# Single substitutions in a nanobody modelled against a response regulator receiver protein

The starting design was a 121-residue nanobody (VHH) directed at a response regulator receiver protein from Thermodesulfobacteriota. Every structure and outcome here reflects a computational prediction, not a laboratory result. Numbering runs sequentially along each chain and follows no antibody scheme.

Target: MTIHVLLVDDEVDFVQTLAERLRIRGMTVDTAHDGEHALQIVNDCGASVMVLDLRLPGMDGLEVLRHVRKQCPRMQVIMLTGHGGRKDEDSARVIGAYEYLNKPVDISQLSEVIAAAAEEAALQGAE

Starting design: QVQLVESGGGLVQAGGSLRLSCAASGFTGGIVFIYWYRQAPGKEREWVAAIAYRGSYTRYADSVKGRFTISRDNAKNTVYLQMNSLKPEDTAVYYCNVQQRLPGGLAYFYWGQGTQVTVSA

In silico complex, binder last:
């Protein structure tokens, strides 16, 4: 199964580097640098997993998370952020993020949680 | 209806080991993650370990990494925390916590009653 990931983060060099590393691991990766662009890509519910930064220009990551949970409920969202606090983590968990991680993150750990999230997305689609 | 029951706590000397269990019942599906948390006297509850219900993903707090191992036996609906090389600072009430998430819905979190772990110097 090819895992389709959408990376959403306003740090272009970080996103490009991370996308390249995930593609080497066999994933299909799309990228977005703000919430509006992310929601455009999400529109067809094609990705299984979104990796989502909490702080985005114009629209915060919790807002993106809420939209995804409503529009594409099978897509699993992993929060990956350098700036969140306990309140943000608690909110993300209640809204239904799959996991909440702080930067920096090991690529092996990130790959493992993406794979677990993709498996969850596939099982929820079959239900 | 939904129940989480922790067991396996007790008194142990520093350097010793304990294995905690969390038995889950009454869930009709939707379990996504199981966690262990702990709370020492006078401190806030803190996360210890997580295991995805599906797949092989686990995650640990830095303070326990390399010493604690979370695992599950889905046939028994039981999650374990193997705690090795215990230190006095590991003394706390340990709680299991289950994330349930229904399609298109919010996540719900269920807590057990906790089990006391005491590590003597």
């Amino acid at each position: 199964m090819t895992i389709h990931v959408l990376l959403v983060d306003d740090e272009v060099d970080f996103v490009q580097t991370l996308a390249e590393r995930l593609r080497i691991r066999g994933m299909t990766v799309d990228t977005a640098h703000d919430g509006e662009h992310a929601l455009q890509i999400v529109n067809d519910c094609g990705a299984s997993v979104m990796v989502l930064d909490l702080r985005l220009p114009g629209m915060d990551g919790l807002e993106v998370l809420r939209h995804v949970r409503k529009q594409c409920p099978r897509m699993q969202v992993i929060m990956l952020t350098g700036h969140g606090g306990r309140k943000d983590e608690d909110s993300a968990r209640v809204i239904g993020a799959y996991e909440y991680l702080n930067k920096p993150v090991d690529i092996s750990q990130l790959s493992e949680v993406i794979a677990a999230a993709a498996e969850e997305a596939a099982l929820q689609g079959a239900e | 209806q939904v129940q989480l029951v922790e067991s396996g706590g007790g008194l142990v000397q520093a350097g010793g080991s304990l294995r905690l269990s969390c038995a889950a019942s009454g869930f009709t599906g939707g379990i996504v993650f199981i966690y262990w948390y702990r709370q020492a006297p006078g401190k806030e509850r803190e996360w210890v370990a997580a295991i995805a219900y599906r797949g092989s993903y686990t995650r640990y707090a830095d303070s326990v990494k390399g010493r604690f191992t979370i695992s599950r036996d889905n046939a028994k609906n039981t999650v374990y925390l193997q705690m090795n090389s215990l230190k006095p600072e590991d003394t706390a009430v340990y709680y299991c916590n289950v994330q349930q998430r229904l399609p298109g819905g919010l996540a719900y979190f269920y807590w057990g009653q906790g089990t006391q772990v005491t590590v003597s110097a």

All three binder loops met the target. In CDR1, V32 and F33 lay against target Y98, while Y35 joined framework Y37 in hydrogen bonding to target R93. In CDR2, R54 and R59 formed salt bridges with target E120 and E99, and Y57 contacted target E99, E112 and V113. CDR3 ran past target R69, Q76, R93, V94 and G96, and framework E44 paired with target R86.

Each step made one substitution in the parent, the best design up to that point, and was compared with it.

## V32P

Binder V32, in CDR1, packed against target Y98 and E120. Proline here was predicted to strongly disfavor binding, and the parent was kept. The variant could not be placed on the target with confidence. Proline restricts the backbone and removes its amide hydrogen, which may have distorted the loop.

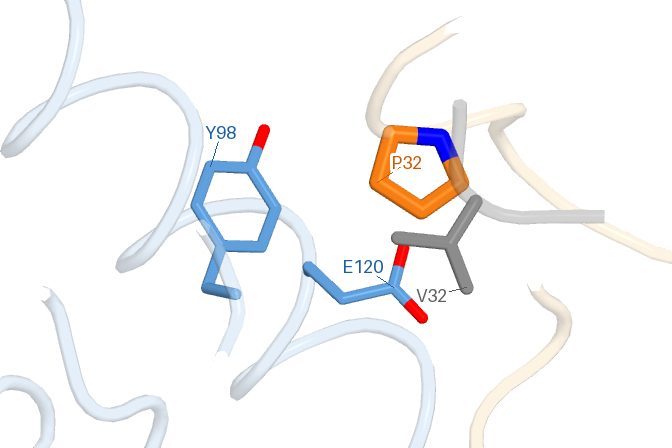
V32P beside target Y98 and E120, with the old side chain gray, the new one orange and target residues blue. The close-ups each come from a single predicted structure, whose polar contacts are dashed; the discussion ignores those that don't recur across predictions.

## G105E

Binder G105, in CDR3, hydrogen bonded through its backbone to target R69. Against the parent, G105E likely won on binding and was carried forward. The backbone bond persisted, and binder P103 and L106 gained packing on target P73 and V94, although binder Y57 lost its packing on target E99. No salt bridge to R69 appeared, so the glutamate may have helped by settling the loop or through longer-range attraction.

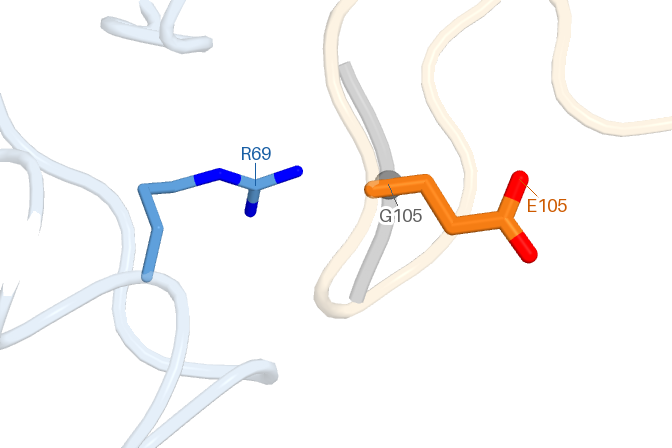
G105E with target R69.

## F33Y

Binder F33, in CDR1, rested on target Y98. The computed outcome of F33Y was strongly negative for binding, and it was dropped. Tyrosine still packed on Y98, and binder Q99 gained a hydrogen bond to the target R93 backbone, but binder L106 lost its packing on target V94. The added hydroxyl may have been hard to accommodate, though the contacts did not explain so large a penalty.

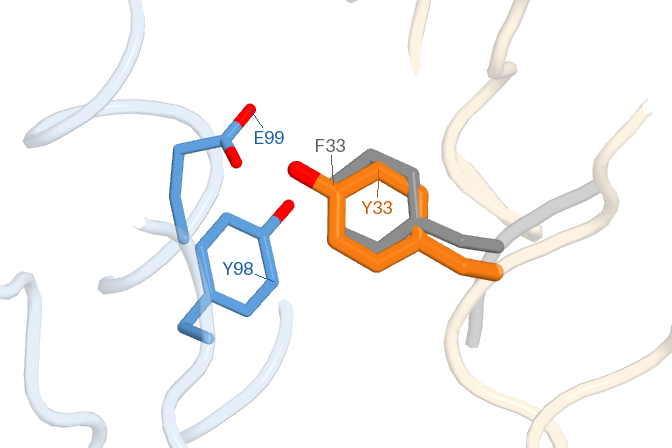
F33Y with target Y98 and E99.

## G55S

Binder G55, in CDR2, only grazed target E119. With G55S in place, the target was predicted to be engaged better, and this variant became the parent. Serine packed against A116 on a target helix, probably filling space that glycine had left empty. The gain came despite the loss of the salt bridge from binder E44 to target R86.

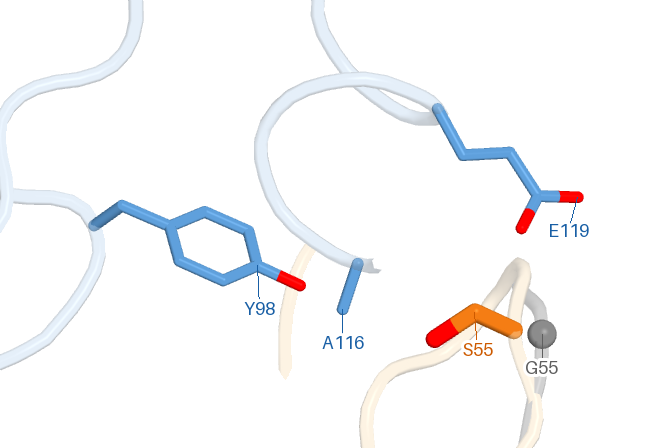
G55S with target Y98, A116 and E119.

## Y35F

Binder Y35, in CDR1, hydrogen bonded to target R93. Predicted binding deteriorated with Y35F, so tyrosine stayed. Phenylalanine made only marginal contact with R93, and binder S55 lost its packing on target A116. Because the two side chains differ only by a hydroxyl, the missing hydrogen bond was the likeliest cause.

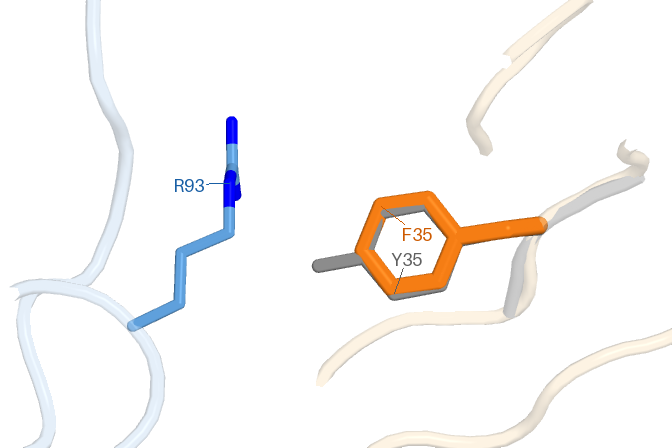
Y35F with target R93.

## L106G

Binder L106, in CDR3, packed on target V94. L106G was expected to weaken the complex greatly and was discarded. Glycine merely brushed target R69, V94 and I95. Binder R101 and L102 also lost contacts with target R69, as did binder P103 with target P73. Removing the side chain probably both uncovered V94 and loosened the loop.

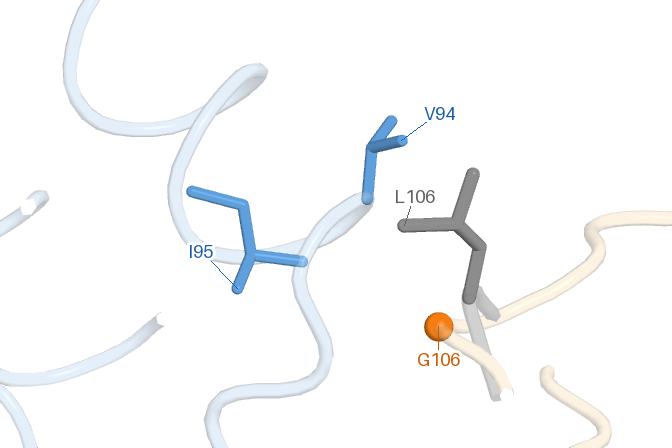
L106G with target V94 and I95.

## P103E

Binder P103, in CDR3, lay against target P73. Glutamate at this position was predicted to disfavor binding markedly, and the parent stood. It still reached P73, but binder R101 no longer packed on target R69. The proline ring may have held the loop in shape and suited its nonpolar partner better than a flexible, charged side chain did.

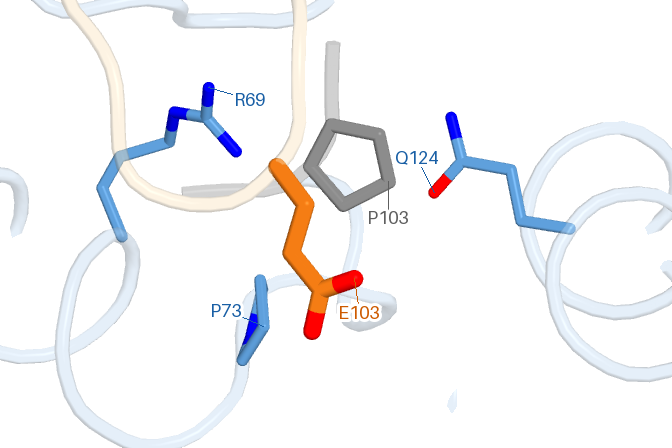
P103E with target R69, P73 and Q124.

## S55V

Binder S55 sat against target A116. In the modelled comparison with the parent, S55V likely won on binding, and it was adopted. Valine packed on both A116 and E119 of the target. Its two methyl groups plausibly covered more of the helix face, including the hydrocarbon part of the glutamate.

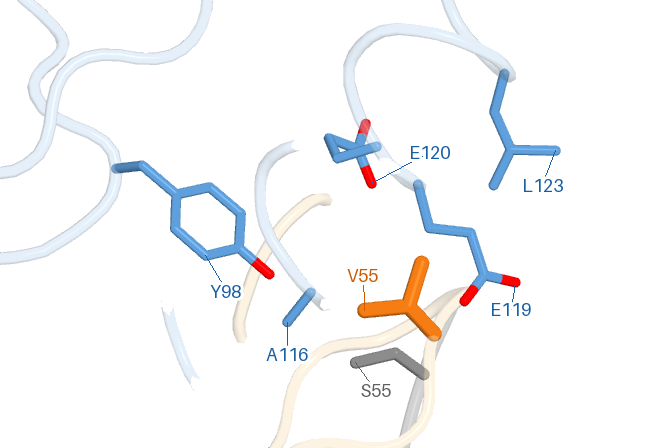
S55V with target Y98, A116, E119, E120 and L123.

## L106R

This step returned to binder L106, which contacted target V94. The computed outcome of L106R was essentially flat for binding, and leucine was retained. Arginine also packed on V94, suggesting that its aliphatic stem could stand in for leucine and that its charge was tolerated.

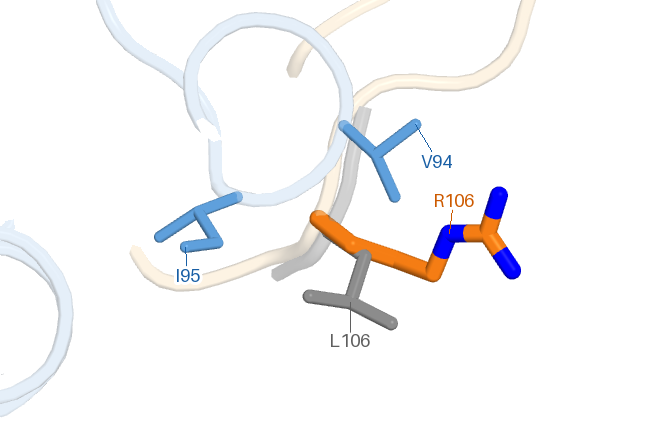
L106R with target V94 and I95.

## Y35L

Binder Y35 still supplied a hydrogen bond to target R93. With Y35L, the target was predicted to be engaged less well, and the parent was unchanged. Leucine made no lasting contact with the target. As with phenylalanine, the likely deficit was a polar group able to reach R93.

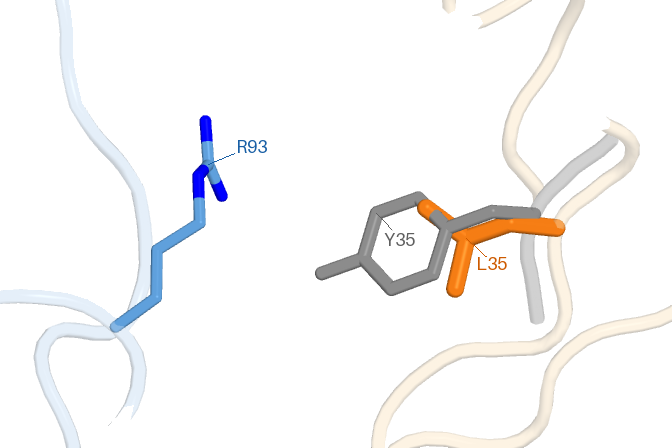
Y35L with target R93.

## F109G

Binder F109, in CDR3, covered target R93 and V94. Predicted binding deteriorated sharply with F109G, which was not kept. Glycine had no persistent target contact, binder R59 lost its packing on target L101, and binder L102 lost its backbone bond to target R69. The ring had probably anchored the loop, since a flat aromatic face suits both arginine and valine.

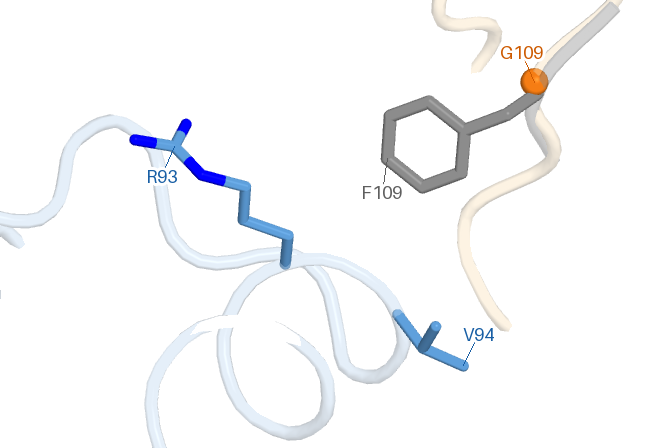
F109G with target R93 and V94.

## V55I

Binder V55 packed on target A116 and E119. V55I was expected to weaken the complex substantially, so valine remained. Isoleucine touched the same two residues, while binder R59 lost its packing on target L101. The extra carbon may have exceeded the available space and shifted CDR2, although the contacts did not establish this.

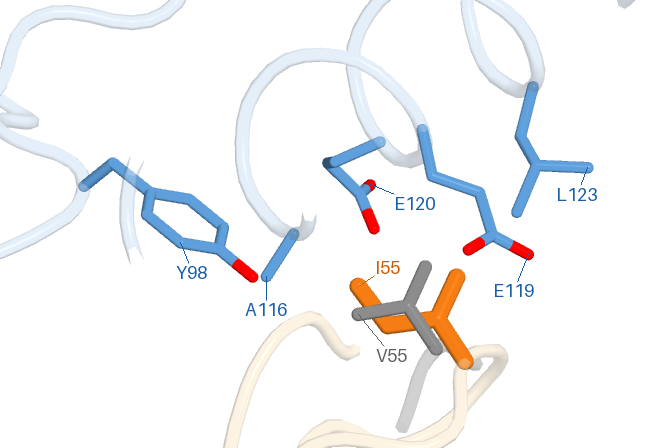
V55I with target Y98, A116, E119, E120 and L123.

## R54N

Binder R54, in CDR2, formed salt bridges with target E120 and E127 and packed on target L123. Asparagine was predicted to strongly disfavor binding and was rejected. It managed only a hydrogen bond to E120, and binder Y57, R59 and R101 lost packing on target E99, L101 and R69, respectively. A short, neutral side chain apparently lacked the reach and charge that this acidic patch rewarded.

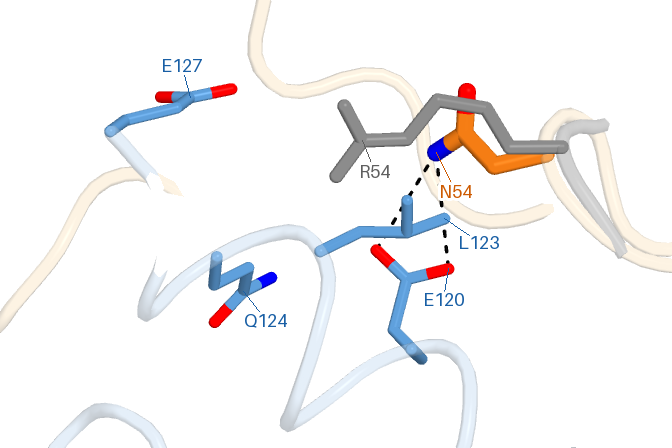
R54N with target E120, L123, Q124 and E127.

## F33L

Binder F33 again provided the contact with target Y98. Against the parent, F33L likely lost on binding and was set aside. Leucine packed on target Y98 and E99, so touching more residues was not enough. Together with F33Y, this suggested a preference for an aromatic ring without a polar tip.

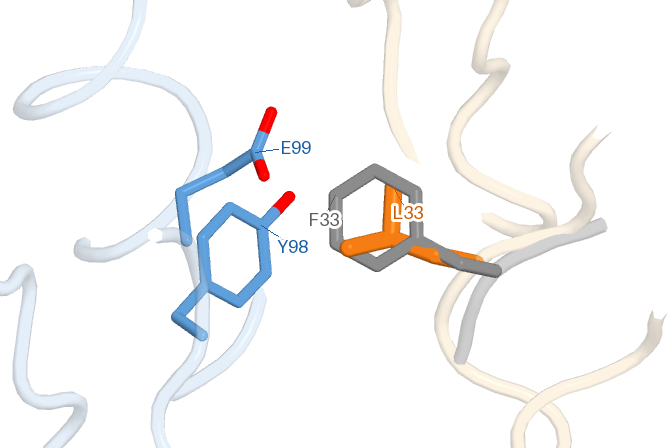
F33L with target Y98 and E99.

## G104V

Binder G104, in CDR3, lightly touched target R69 and P73. The computed outcome of G104V was negative for binding, and glycine was kept. Valine only skimmed R69, while binder R101 and P103 lost their packing on target R69 and P73. A branched side chain may have resisted the backbone shape needed to present these neighbors.

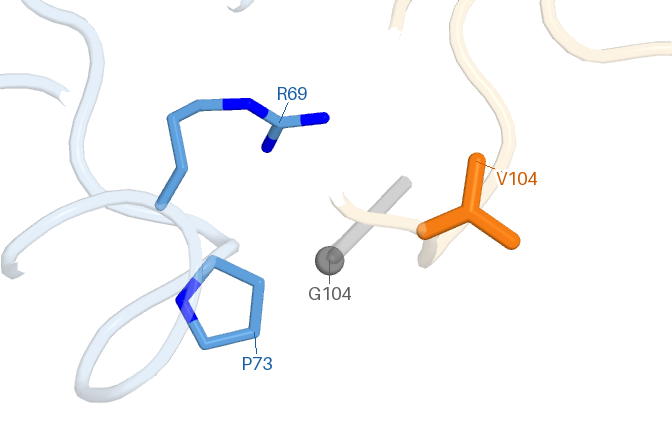
G104V with target R69 and P73.

## L106I

Binder L106 remained in contact with target V94. With L106I, the target was predicted to be engaged about as well as by the parent, which was retained. Isoleucine preserved the packing on V94. Taken with the glycine and arginine variants, this implied that the position needed hydrocarbon bulk but no exact shape.

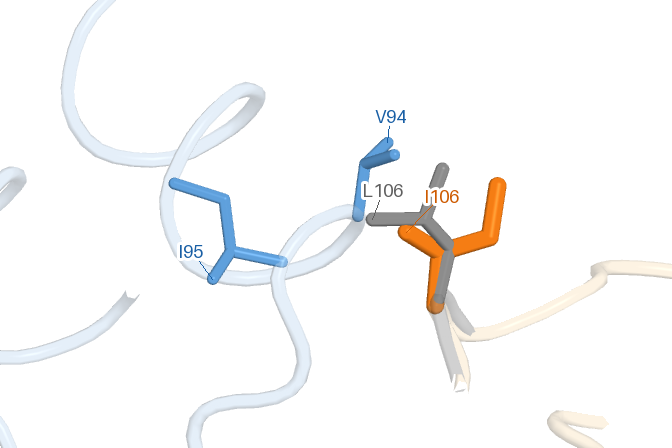
L106I with target V94 and I95.

## The final design

The best design carried G105E and, by way of serine, G55V. It was predicted to bind far better than the start, with a confidently modelled interface that again included the salt bridge from binder E44 to target R86.

Final design: QVQLVESGGGLVQAGGSLRLSCAASGFTGGIVFIYWYRQAPGKEREWVAAIAYRVSYTRYADSVKGRFTISRDNAKNTVYLQMNSLKPEDTAVYYCNVQQRLPGELAYFYWGQGTQVTVSA

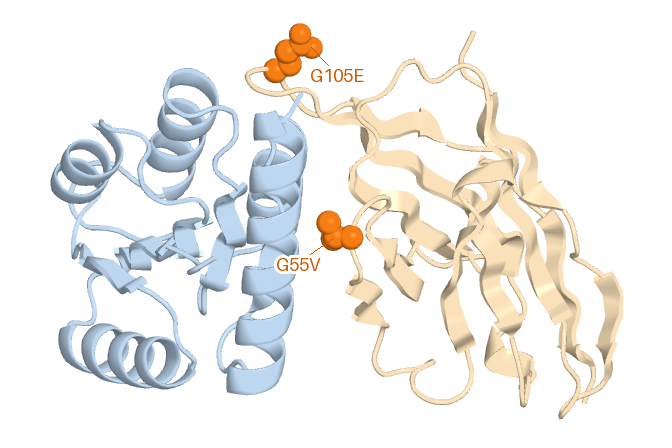
The final complex, with the target pale blue, the binder pale orange and side chains that differ from the start as orange spheres.

## What the predictions favored against this target

Around target R93 and V94, the predictions favored a hydrogen-bonding tyrosine at binder position 35, an aromatic ring at 109 and a substantial side chain at 106, where leucine, isoleucine and arginine served similarly. Target Y98 was best met by binder V32 and F33. The acidic target pair E120 and E127 called for a long, positive side chain at binder 54, while target A116 and E119 suited a compact hydrophobic valine at 55. Near target R69 and P73, the preferred CDR3 residues were P103, G104 and E105. Binder Y37, Y57, R59 and R101 also contributed contacts but were never varied.

The predictions argued against stripping binder 106 or 109 to glycine, removing the hydroxyl at 35 or the arginine at 54, and placing proline at 32, glutamate at 103 or valine at 104. Even small additions were costly at binder 33 and 55, where one extra hydroxyl on phenylalanine or one extra carbon on valine sharply lowered predicted binding.